# A nanobody against an oxidoreductase gamma subunit, swap by swap

The target is the pyruvate/ketoisovalerate oxidoreductases common subunit gamma.

Target sequence: MREIRFHGRGGQGAVTAAQILADAVFREGKYSQAFPFFGAERRGAPVMAFARIDDRPIRVRSHVYEPDYVVVLDPTLLEVVKVTEGMREGGILIVNTERNPEDIACETCSKVATVDATTIALDILGVPITNTAILGAFAKATGEVKIETVLDSIRRMSPAKPEENARAAERAYSETKVLEV

Starting nanobody, numbered sequentially along the chain: EVQLVESGGGLVQPGGSLRLSCAASGFTFSGYFMYWVRQAPGKGLEWVATIIQDGSITYYVDSVKGRFTISRDNAKKSLYLQMNSLRAEDTAVYYCARGLIMNFAPPGPIPDFDYRGQGTLVTVSS

Modelled complex:
């Protein structure tokens, strides 16, 4: 079983990112789940979302306290939230930032991945909403899903600009920098 | 106390339309995935539709795609099912349900809910 924790701010679509990932994993013939940490999202406040992936039925219903993978949608969260809290040894941290992965601290990580998904989203979507683009970085860093499957899920699940959202994720996949520790 | 109260059921002819409503109270409505499930006479529960917290993503069982539309109004704490082109096989008690977890298991999505309402009867008959 792989457990994923997404960190974002209200209105950035952390739950939507988890749901697209779960759909992509399911399309590859695996079991998945996606859910938010709390009920209501408040715009601008720190929020979390979770996903699980397994080759077997998923019976666990608890929050993700010990993630294998952490995805950070908003770089401002690095200064106000301990995004790596509870991460399993050998985990992977994926961060939306223009910083290099060498500049991101993770004591338990086997990999740190960074992509400037904000610039990608601005260039392609005209808005700084990074929840679809960051999934390209997730695919590259983790290999849990094929990029083509992620792009197809994004096209089906994006109510607006489906092709542009897929292009943003594809560009993020190609531009993600990975540090192996 | 969590409450989900369905309404809008009734007798309708084949090809007709109905709009089901569900009034929610006692919990933070906008924080939950919402479902419509149904139970035909003498059968088990069948998942019909799912909508995520902000309403932007929906899922449907194949038998209702293109005919039914799930929607929500978080300000009014209400869930809706617009049912068009109704068929005799749509005859069932329809339940509103909430959940926190979206589950996918081959071959498709599985409803994962912790509370459902009392139901509303839809009868499609000539």

Structures and gains or losses in binding are all computed here, not measured.

## Around CDR1, CDR2 and the start of CDR3

Q: What does G31->F + L100->P do to the binder's CDR1 and CDR3?

A: The design ranks far worse than the starting nanobody, which remains the parent for the next swap. Binder G31 only grazes target P36, and binder L100 brushes target A34, F35 and P36. With both replaced, the model cannot place the nanobody reliably. Losing a flexible glycine or adding a rigid proline may distort a loop, since such light contacts hardly explain the drop.

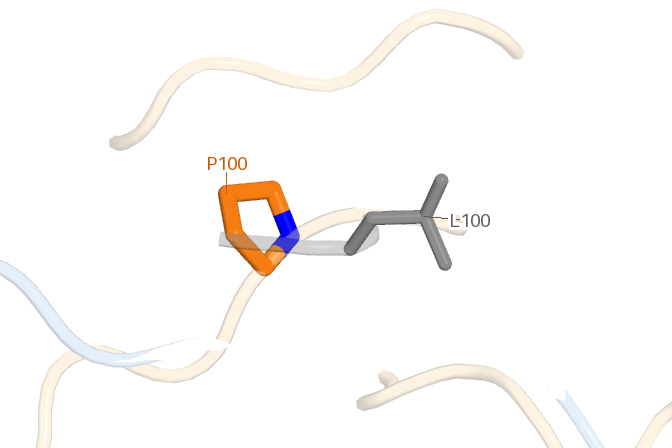
L100->P on the parent's pose, with the old side chain gray and the new one orange; target residues, blue in close-ups, are too distant to appear. Dashes in these pictures mark polar contacts in a single prediction; a bond that most other predictions lack is treated as absent in the text.

Q: How does I57->T in CDR2 fare?

A: Predicted affinity rises, and this design becomes the parent. Isoleucine and threonine both rest against target M157, a helix residue. The smaller, more polar threonine may suit a partly exposed spot, but the contact itself does not account for the gain.

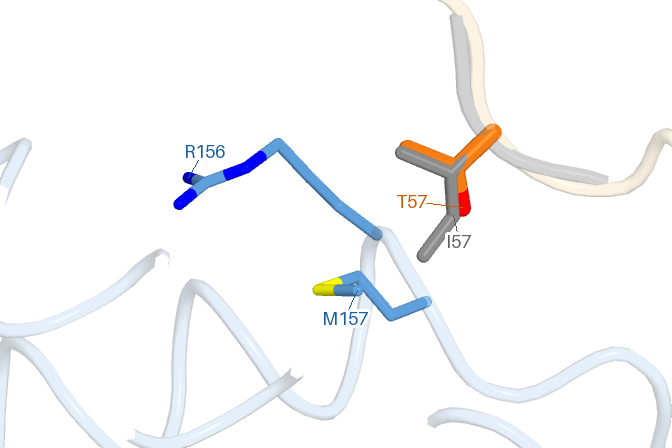
I57->T beside target R156 and M157, with the old binder overlaid on the new pose.

## CDR3 and its neighbours along the target's strands

Q: What follows from P106->Q + D112->S in CDR3?

A: The design is predicted to bind far worse. In the parent, P106 lies against target G29, K30 and Y31, where a loop enters a strand, and binder D112 forms a salt bridge with target R61. No dependable pose remains. Serine has no charge to offer and glutamine lacks proline's rigidity, so either swap could be responsible.

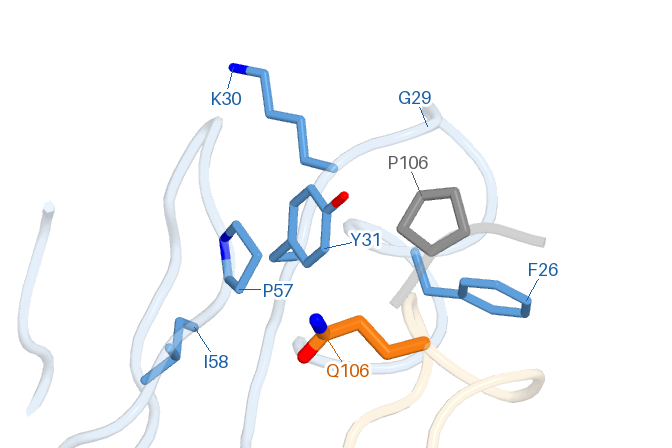
P106->Q on the parent's pose, near target G29, K30 and Y31.

Q: What about Y59->R + L100->F + M102->D, across CDR2 and CDR3?

A: The modelled interaction gets much weaker, and the binder's placement becomes uncertain. The parent's Y59 hydrogen-bonds to target D23, and its L100 meets target F38. Binder M102 leans on target Q19 while its backbone hydrogen-bonds to that of target A34. Burying an aspartate there is plausibly costly, though the other swaps may contribute.

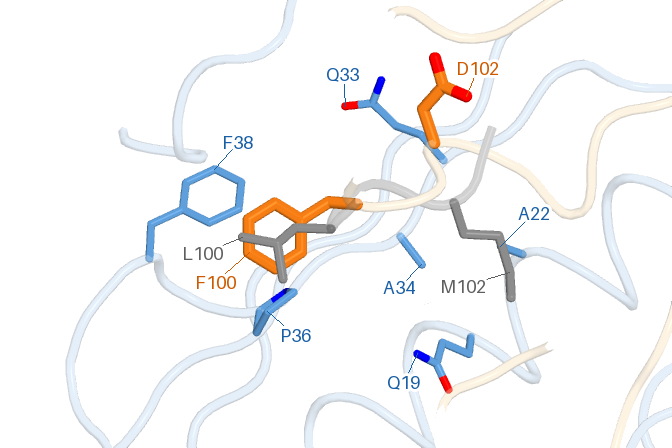
M102->D + L100->F on the parent's pose, with target Q19, A34, P36 and F38.

Q: Where does Y59->S + I101->L rank?

A: It ranks far below the parent, with no convincing complex. Binder I101 normally nestles among target F35, F38 and R61. Leucine is similarly hydrophobic but branches differently, while serine is probably too short to replace the bond from binder Y59 to target D23. This design cannot separate the effects.

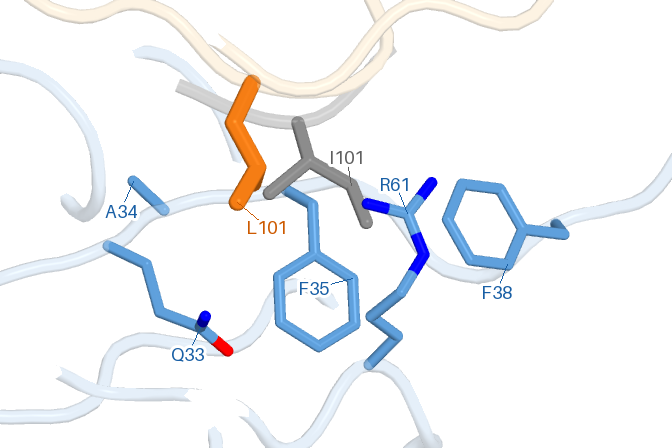
I101->L on the parent's pose, among target F35, F38 and R61.

Q: How does the binder respond to P106->G + D112->K?

A: Predicted affinity falls sharply, leaving no reliable pose. Glycine removes the ring that sits against target G29, K30 and Y31. Lysine puts a positive charge where binder D112 paired with target R61, which could turn attraction into repulsion.

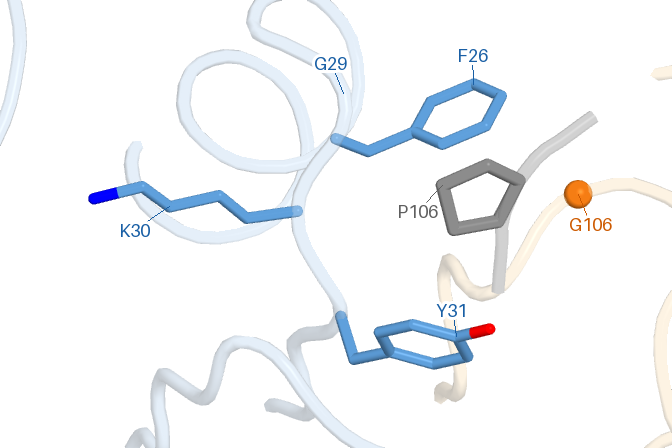
P106->G on the parent's pose, beside target F26, G29, K30 and Y31.

## Facing the helix from target Q19 to R27

Q: What happens with F33->H + I101->W, in CDR1 and CDR3?

A: The design ranks much worse, and its docking is uncertain. Histidine makes the binder position that touches target Q19 more polar. Tryptophan brings a large double ring to the site formed by target F35, F38 and R61. Crowding is possible, but neither swap is tested alone.

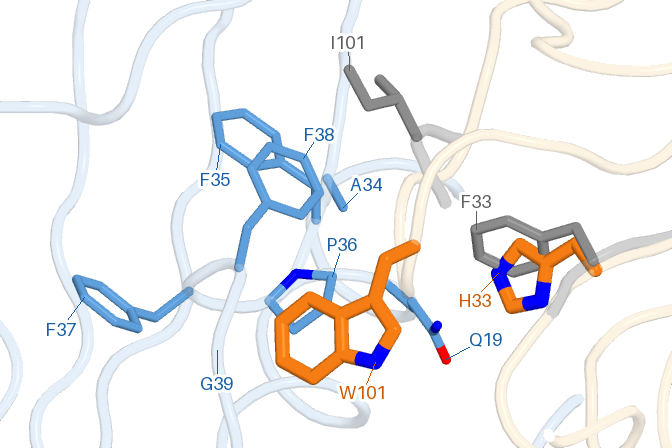
I101->W + F33->H on the parent's pose, with target Q19, F35, P36 and F38.

Q: What does F104->R do in CDR3?

A: The nanobody is predicted to bind far worse. Binder F104 lays its ring against A22, D23 and F26 of the target helix, while its backbone hydrogen-bonds to that of target S32 in a strand. With arginine, the model settles on no clear pose. As this is a lone swap, it suggests that the patch needs a hydrophobic face, which a flexible, charged side chain supplies poorly.

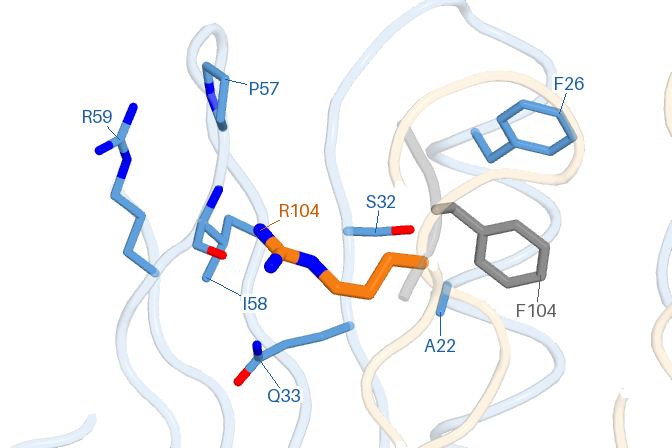
F104->R on the parent's pose, near target A22, F26 and S32.

Q: How does F33->N + Y59->K + P107->F, a swap in each CDR, compare?

A: The modelled interaction weakens greatly, and the new contacts cannot be assigned. The binder gives up the aromatic ring against target Q19 and the tyrosine hydroxyl that bonds to target D23. Binder P107 only skims target F26, so there is little packing to lose there, although phenylalanine might not fit.

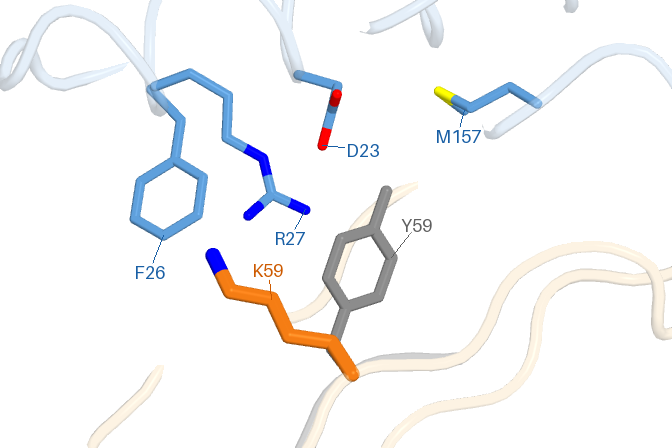
Y59->K on the parent's pose, with target D23, F26, R27 and M157.

Q: What comes of F33->I in CDR1?

A: Predicted affinity rises sharply, and the swap is carried forward. The binder's phenylalanine presses on target Q19, whereas isoleucine hardly reaches it, so added contact is not the explanation. A compact hydrophobic residue may let the neighbouring loops settle better. Histidine and asparagine are also smaller than phenylalanine, but they are polar and appear only alongside other swaps.

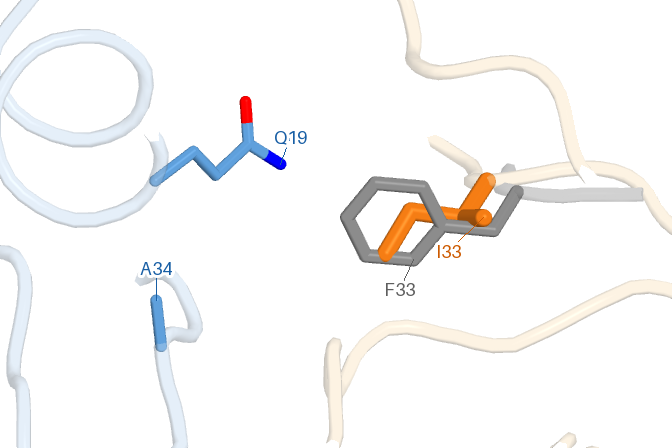
F33->I beside target Q19 and A34.

## The middle of CDR3 and target F26 to A34

Q: What is the effect of P106->D + G108->Y?

A: This design ranks far worse than its parent. Binder G108 is only just in reach of target F26, and tyrosine there packs against that ring and hydrogen-bonds to target D23. Meanwhile, binder D106 keeps none of proline's hold on target G29, K30 and Y31. The loss may outweigh the added contacts, or replacing glycine may strain the loop.

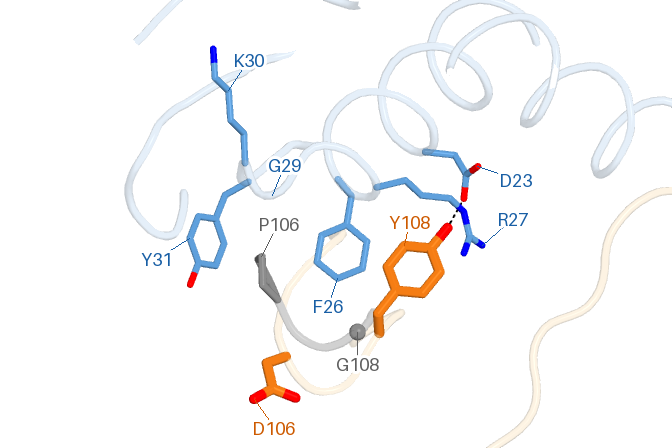
P106->D + G108->Y with target D23, F26, G29, K30 and Y31.

Q: How does N103->G turn out?

A: Predicted binding gets much worse, and no trustworthy pose emerges. Binder N103 hydrogen-bonds to target Q33 and sits between the residues that pair with the target strand's backbone. Glycine removes the amide side chain and adds flexibility, probably loosening a stretch that needs to stay aligned.

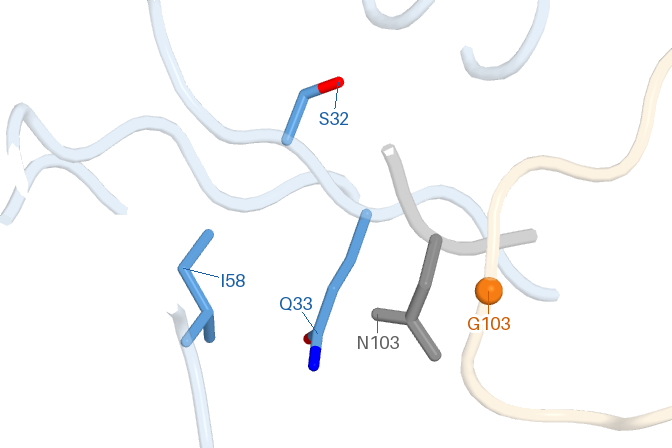
N103->G near target S32, Q33 and I58.

Q: Where does M102->L + A105->G land?

A: It ranks better, and both swaps join the parent. Binder L102 keeps methionine's packing against target Q19 and the backbone bond to target A34. Binder G105 gives up most of alanine's contact with target Y31, while binder I110 now rests on that ring. The hydrogen bond from binder S56 to the backbone of target M157 disappears, as does the contact of binder P106 with target K30. A less flexible leucine or an easier turn at glycine could explain the net gain.

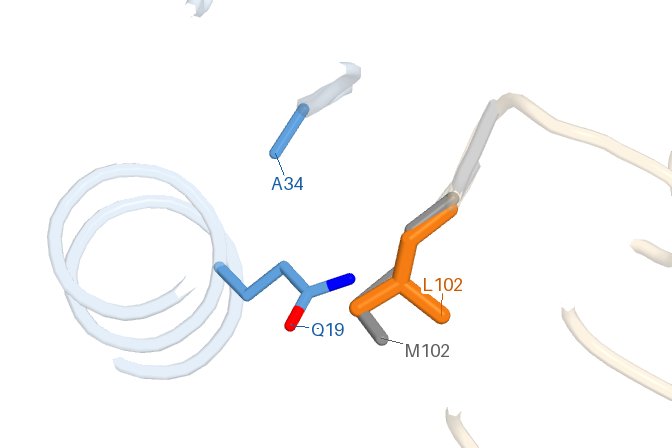
M102->L beside target Q19 and A34.

## The interface rim and the patch around target F38

Q: What does G31->Y + I52->S + I110->P do across the CDRs?

A: Predicted affinity drops steeply, and the complex is no longer well defined. In the parent, G31 has no lasting target contact, I52 brushes target Q19, and I110 lies on target Y31. Proline could disturb that last contact and bend CDR3, but extra bulk in CDR1 or a polar residue in CDR2 may also matter.

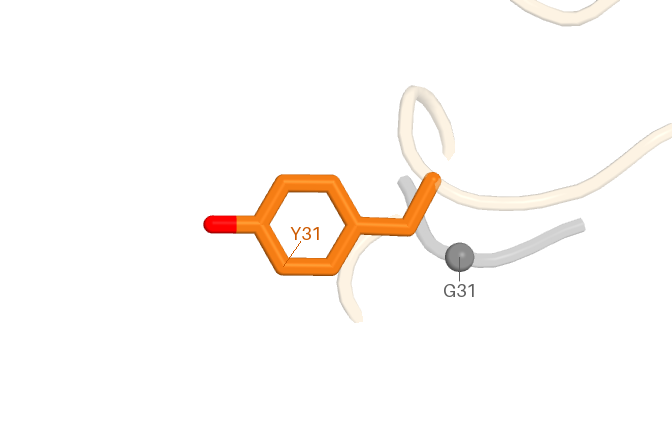
G31->Y, with no target residue near enough to draw.

Q: How does I101->Y in CDR3 compare?

A: It ranks about the same, so the parent keeps isoleucine. Both side chains fit against target Q33, F35, F38 and R61, and tyrosine adds a hydrogen bond to the backbone of R61. Binder L100 also gains contact with target P36. However, binder N103 loses its bond to target Q33, and binder P106 leaves target G29. The site evidently has room for a ring, but the gains and losses appear to cancel.

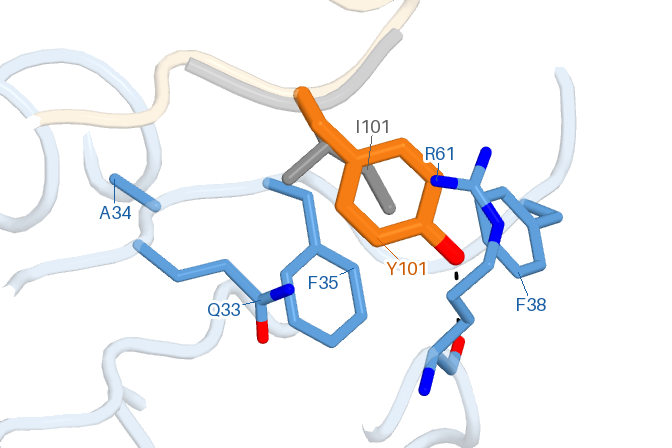
I101->Y among target Q33, F35, F38 and R61.

Q: What results from Y59->D + L100->I + P106->G?

A: The modelled interaction gets far weaker, and the nanobody shifts on the target. Binder D59 touches target F26 in place of tyrosine's bond to target D23, perhaps because the acids repel. Binder I100 still meets target F38, but binder G106 retains only glancing contacts.

In the new pose, binder I52, D54 and S56 reach target M157, R156 and R27, respectively. In exchange, binder S56, T57 and I101 let go of target P159, M157 and Q33. The new arrangement seems a poor substitute, though no single swap can be blamed.

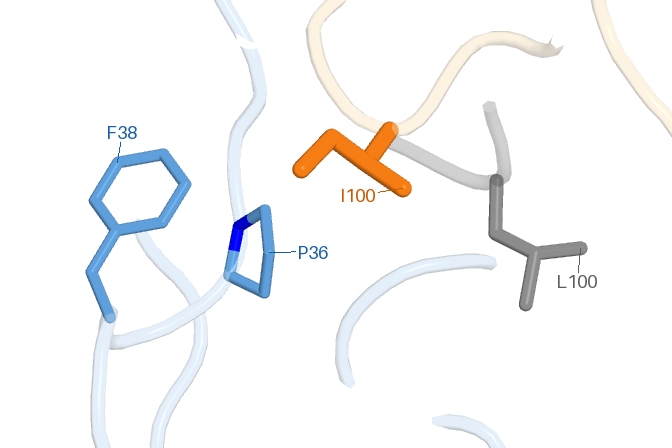
L100->I near target P36 and F38, with the old binder overlaid on the new pose.

Q: What does G31->D + I52->L + P107->G do across the CDRs?

A: The design is predicted to bind better, and all three swaps are kept. Binder D31, like the glycine before it, makes no persistent target contact. Binder L52 still grazes target Q19 and now also brushes target M157, while binder G107 stays lightly against target F26. These small differences do not explain the gain or show which swap supplies it.

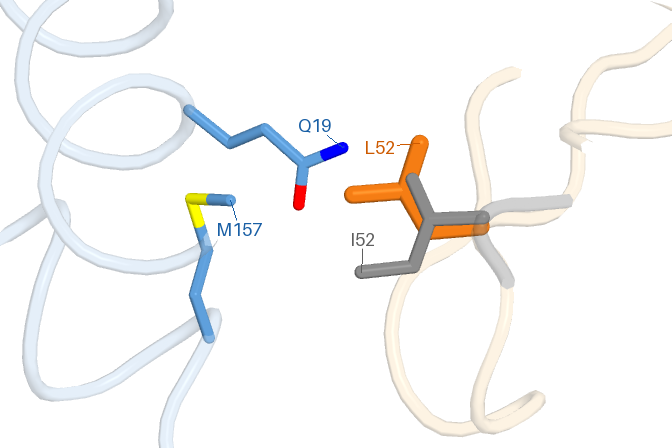
I52->L beside target Q19 and M157.

## The whole interface

The best design carries G31->D + F33->I + I52->L + I57->T + M102->L + A105->G + P107->G. It ranks far better than the start, and its interface is predicted with confidence.

Its sequence: EVQLVESGGGLVQPGGSLRLSCAASGFTFSDYIMYWVRQAPGKGLEWVATILQDGSTTYYVDSVKGRFTISRDNAKKSLYLQMNSLRAEDTAVYYCARGLILNFGPGGPIPDFDYRGQGTLVTVSS

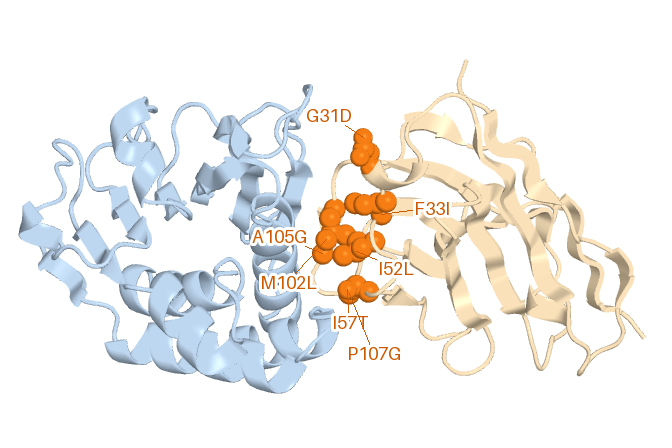
The whole final complex, with the target pale blue, the binder pale orange and side chains that differ from the start as orange spheres.

The predictions favor a binder whose CDR3 pairs with the target strand at S32 and A34 and packs hydrophobic side chains around it. Binder L100 meets target F38, isoleucine or tyrosine at 101 fills the site by target F35, F38 and R61, and binder L102 rests on target Q19. Lone swaps give the clearest support to binder N103, with its amide by target Q33, and binder F104, with its ring on the target helix.

Around that core, they favor a compact hydrophobic isoleucine at binder position 33 and a small threonine at 57, against target M157. Binder Q53 hydrogen-bonds to target Q19, and binder S56 touches target P159. Evidence from combined swaps also supports keeping binder Y59 for its bond to target D23, binder P106 and I110 for packing on target Y31, and an acid at 112 for target R61.

The clearest things to avoid are arginine at binder position 104 and glycine at 103. Charge at 102, loss of the acid at 112 and replacement of Y59 or P106 also look risky, though each appears only with other swaps. Extra contacts alone do not reliably raise predicted affinity, particularly when they displace existing ones.